The target is an HxlR family transcriptional regulator from Acidobacteriaceae.

Target sequence: MGVSKKEISPCPIDVTLSVIDGRWKGTILWRLLDGPMRTNELRKSIPEITERMLLRHLREMTGAGILERHQEQGLPLKVHYSITPYGLTLVPVLDALCTWGREHLKRDLAT

Starting minibinder, 75 residues: SKEKEEKAEKFREYQFLLARLLDKILEYLEKEGSEEEAEAFKKNRGMINASFLRAFYELSVEEQKKIIEEIKKLL

Every structure and effect described here comes from a computational prediction, and none was measured.

## Variant 1: L53V

The predicted effect of L53V was a decrease in binding. L53, on the binder's second helix, rested against target L88, and valine kept that contact, while binder R12 lost some contact with target E68. The shorter valine may have fitted less snugly, and it is also less suited to helices. The starting design remained the parent sequence.

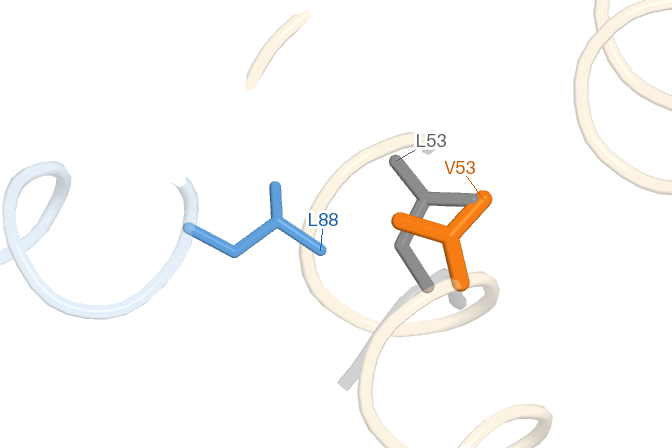
L53V beside target L88, with the old side chain in gray, the new one in orange and the target in blue. Only one of the repeated predictions is pictured each time, with dashes for its possible hydrogen bonds; the discussion ignores those that don't recur across predictions.

## Variant 2: R12E

With R12E, the binder was predicted to grip the target worse. R12, on the first helix, lay against E68 and H70 on a target strand and formed a salt bridge with E68. Glutamate hydrogen-bonded to target H70 and H80, but lost the bridge. Putting a negative charge near E68 probably cost more than those bonds returned.

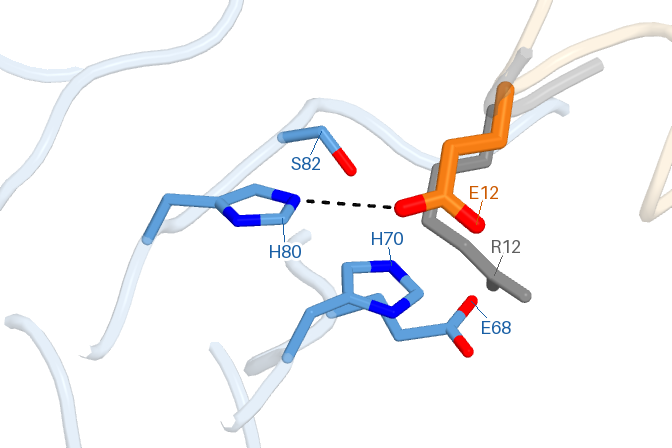
R12E with target E68, H70, H80 and S82.

## Variant 3: R12K+Y57P

With R12K+Y57P, the modelled binder appeared to bind less tightly. Lysine kept the positive charge and touched target H70, but no longer engaged E68. On the second helix, proline gave up the tyrosine's contact with target P85 and may have disturbed the backbone. Either mutation could have been responsible.

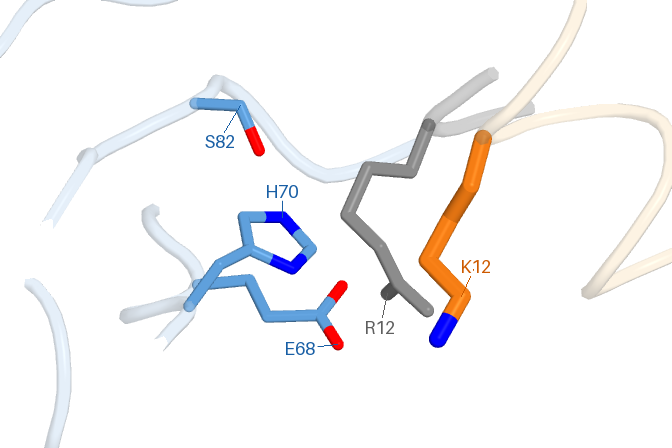
R12K with target E68, H70 and S82.

## Variant 4: I48R

For I48R, the computed change in binding was an increase. Neither side chain at this second-helix position made steady contact with the target, and binder N49 stopped leaning on target L33, so the contacts do not explain the gain. I48R joined the parent sequence.

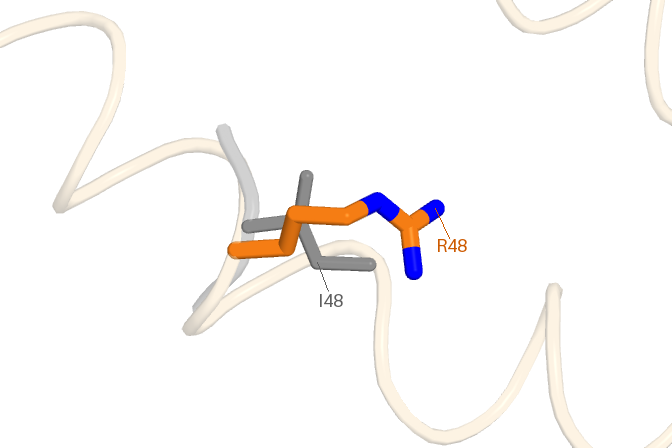
I48R, with no target residue close enough to draw.

## Variant 5: F16K

F16K loosened the binder's predicted grip. The first-helix phenylalanine had touched both P36 in a target loop and H80 in a target strand, whereas lysine reached only P36. A flat aromatic face probably suited those two rings better than a flexible, charged chain.

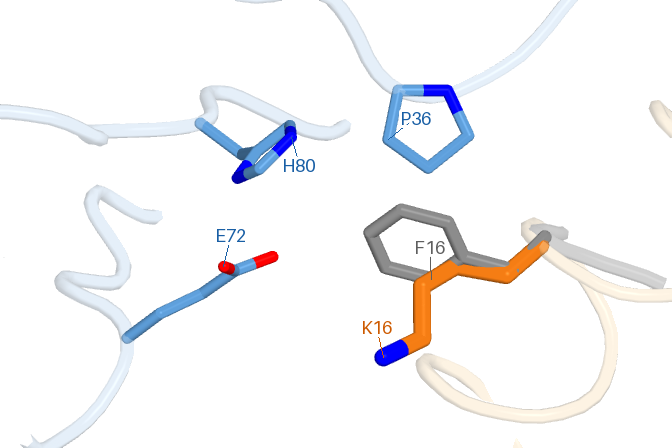
F16K with target P36, E72 and H80.

## Variant 6: K4E+N49Y

With K4E+N49Y, the binder appeared to bind more tightly in the prediction. Position 4, on the first helix, had no steady target contact before or after. On the second helix, N49Y traded a hydrogen bond to the backbone of target L33 for close contact with L33 and G35. Glycine leaves room for a ring to lie against the backbone, making tyrosine the likelier contributor, though neither mutation was tested alone. Both were carried forward.

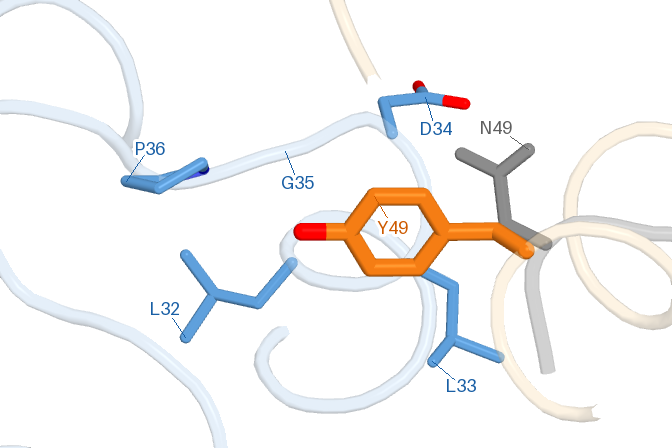
N49Y beside the target stretch from L32 to P36.

## Variant 7: L53V

On the updated parent sequence, L53V again brought a decrease in predicted binding. Valine still touched target L88, and binder R45 gained a hydrogen bond to the backbone of target L33. Seeing the same outcome in two backgrounds suggested that leucine's reach or its preference for helices mattered.

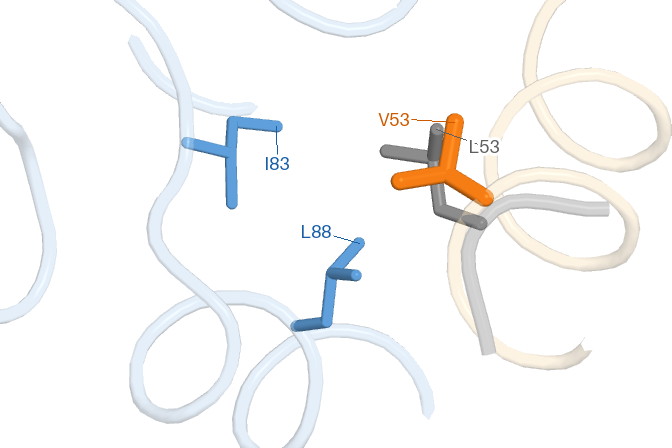
L53V with target I83 and L88.

## Variant 8: Q15M

With Q15M, the binder was expected to hold the target less well. Q15, on the first helix, sat against target P36 and hydrogen-bonded to the backbone of target I83. Methionine touched P36 and S82 but lacked the amide that had made that bond, a plausible reason for the decline. Binder F11 also lost contact with target T84.

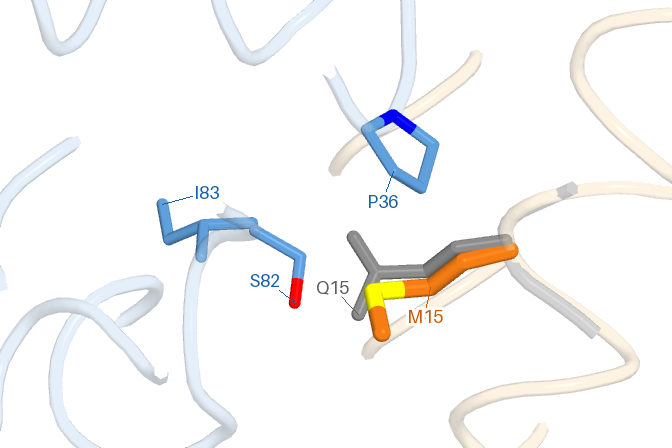
Q15M with target P36, S82 and I83.

## Variant 9: Q15R

With Q15R, modelled binding appeared far less tight. Arginine kept the contact with target P36 and the bond to I83, and even added a salt bridge with E68, so the contacts offer little explanation. Its bulk or charge may have been awkward near binder R12, which already paired with E68.

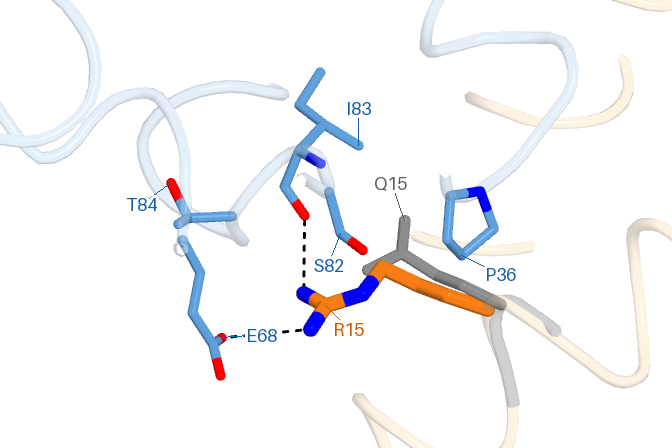
Q15R with target P36, E68, S82, I83 and T84.

## Variant 10: Q15E

The predicted result of Q15E was a large decrease in binding. Glutamate also preserved the interactions with target P36 and I83, and added a hydrogen bond to S82. Since both charges fared far worse than glutamine, this site may penalize taking a charged group out of water. Q15 stayed.

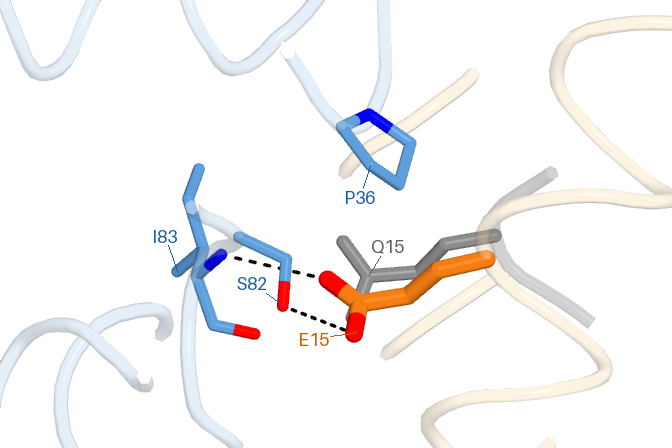
Q15E with target P36, S82 and I83.

## Variant 11: R12Q+F16L

With R12Q+F16L, the computed grip was worse. Glutamine hydrogen-bonded to target H70, H80 and S82 but lost the salt bridge with E68, while leucine touched target P36 but not H80. Both losses echoed earlier variants, although their effects could not be separated here.

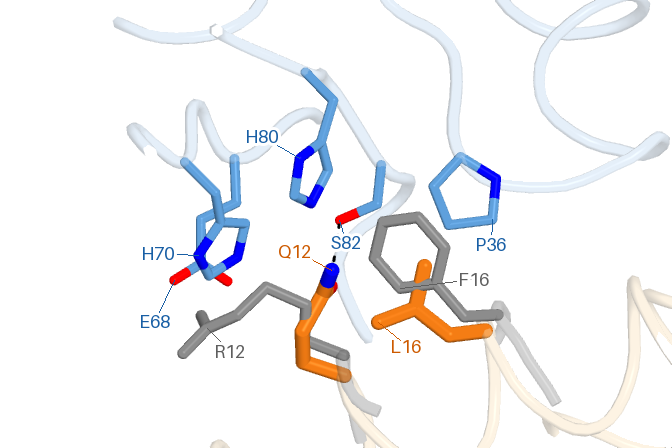
R12Q+F16L with target P36, E68, H70, H80 and S82.

## Variant 12: R45E+Y57N

With R45E+Y57N, the binder was predicted to bind much less tightly. R45, on the second helix, had held target D34 through a salt bridge and a hydrogen bond to its backbone. Glutamate instead put two negative charges close together. Repulsion was a likely cause, but the smaller N57 may have contributed, even though it still touched target P85.

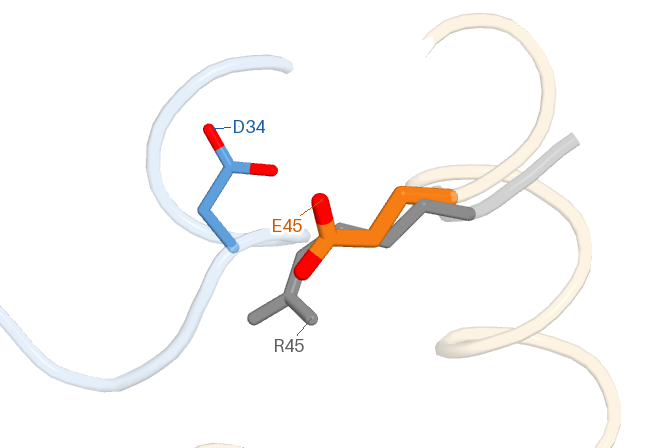
R45E beside target D34.

## Variant 13: G46K

For G46K, the predicted change in binding was an increase. Glycine, on the second helix, had only grazed target L33. Lysine lay along target W30 and L33, hydrogen-bonded to the W30 backbone and formed a salt bridge with D34. Both parts of the side chain seemed useful: the hydrocarbon stem covered nonpolar surface, and the charged tip found polar partners. G46K entered the parent sequence.

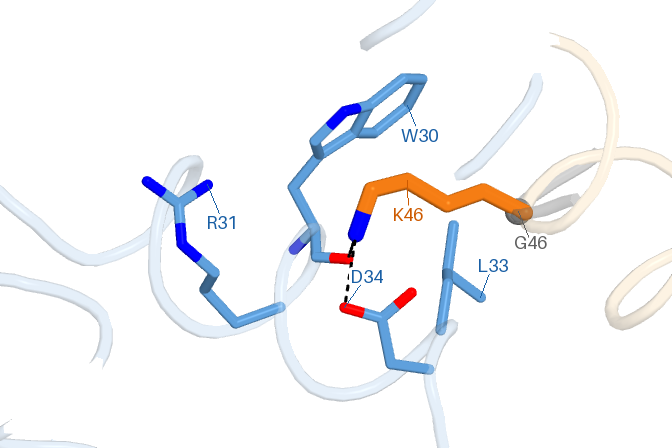
G46K with target W30, R31, L33 and D34.

## Variant 14: F11I

With F11I, the modelled binder gripped the target worse. F11, on the first helix, had nestled against target T84, P85 and L88, but isoleucine made no lasting contact. Being hydrophobic was apparently not enough without the ring's reach.

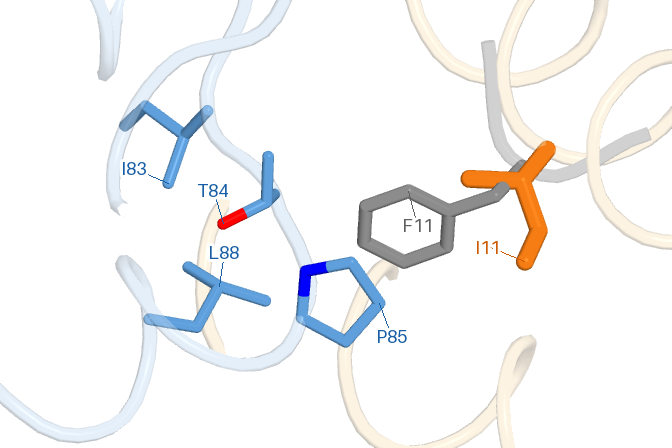
F11I with target I83, T84, P85 and L88.

## Variant 15: Q15Y+A19L

With Q15Y+A19L, binding appeared far weaker in the prediction. Q15 had bonded to the backbone of target I83, while A19, a helical turn away, only brushed target D34 and G35. The variant could not be placed reliably on the target, so its contacts are unknown. Two larger side chains may have crowded the interface.

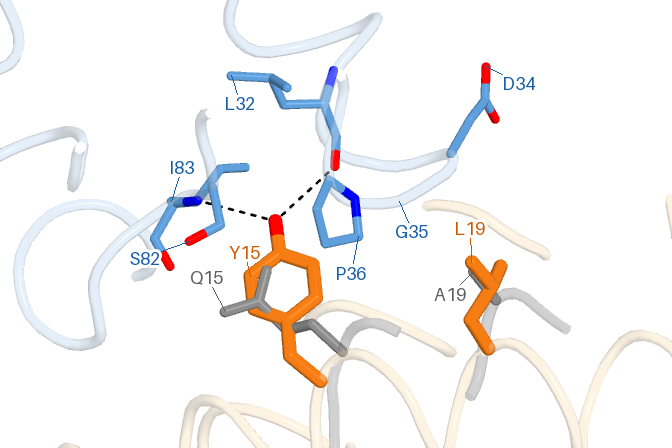
Q15Y+A19L with target L32, D34, G35, P36, S82 and I83.

## Variant 16: F11M+Y49M

The computed effect of F11M+Y49M was a large decrease in binding. M11 lost target T84 and P85 and only skimmed L88, while M49 kept target L33 but lost G35. Other contacts shifted too, with binder Q15 bonding to the backbone of target L32 instead of I83. Removing both rings may have changed how the binder sat.

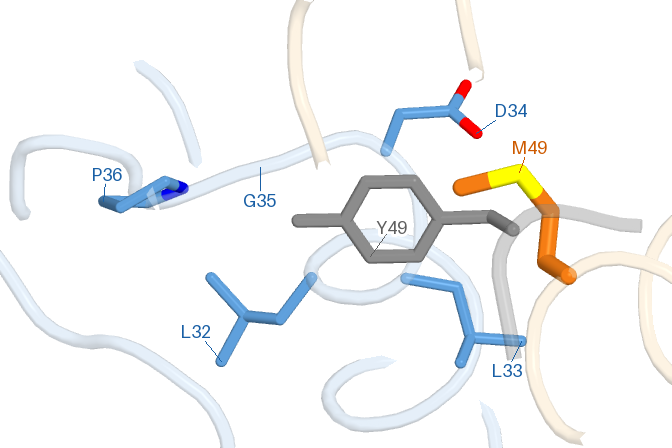
Y49M beside target residues L32 through P36.

## Variant 17: F16E+L53D

With F16E+L53D, the predicted grip was far worse. Acidic side chains replaced the hydrophobic ones that had met target P36, H80 and L88, and no trustworthy arrangement of the complex emerged. Burying charge against these largely nonpolar surfaces was probably costly. The parent sequence was kept.

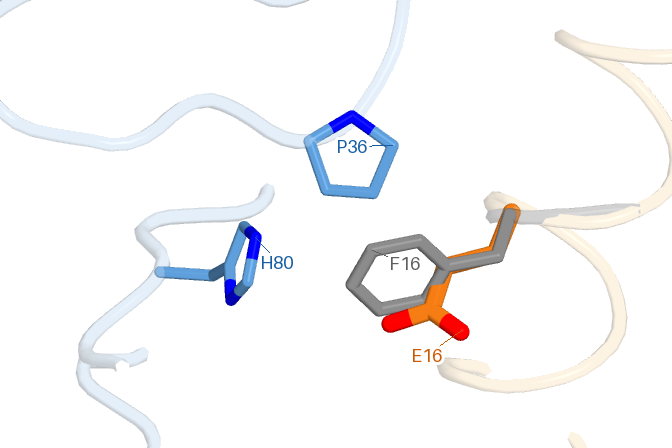
F16E with target P36 and H80, shown with the variant laid onto the parent's pose.

## What this target wants

The best design carried K4E+G46K+I48R+N49Y and was predicted to bind far better than the start, with a confidently modelled interface.

Final sequence: SKEEEEKAEKFREYQFLLARLLDKILEYLEKEGSEEEAEAFKKNRKMRYASFLRAFYELSVEEQKKIIEEIKKLL

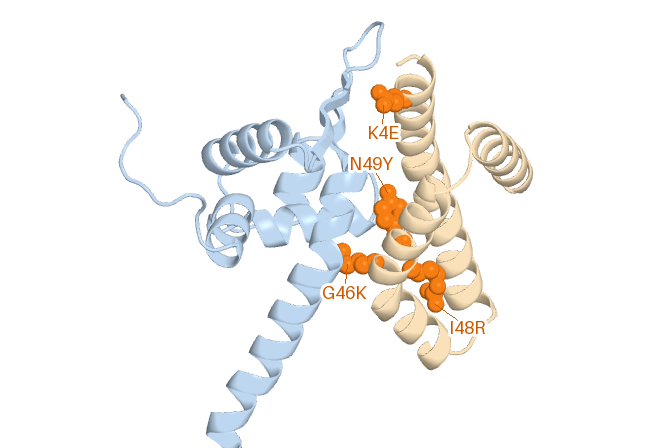
The final complex, with the target in pale blue, the binder in pale orange and the side chains of K4E+G46K+I48R+N49Y as orange spheres.

On the binder's first helix, the predictions favor aromatic rings at position 11, against target T84, P85 and L88, and at 16, against target P36 and H80. They prefer arginine at 12 to pair with target E68, and neutral glutamine at 15 to bond to the backbone of target I83.

On the second helix, they favor long, positive side chains at 45 and 46 around target D34, tyrosine at 49 over target L33 and G35, and leucine at 53 against target L88. Binder M47 and Y57 complete the interface at target V91 and P85, respectively. The preferences at 45, 49 and 57 rest on paired mutations, and 47 was never varied. Arginine at 48 is favored despite having no steady target contact.

The predictions argue against acidic residues facing target D34 or E68, charge at binder positions 15 and 16, and smaller replacements for the rings or L53. Extra hydrogen bonds alone are a poor guide, since several variants gained them and still lost predicted binding strength.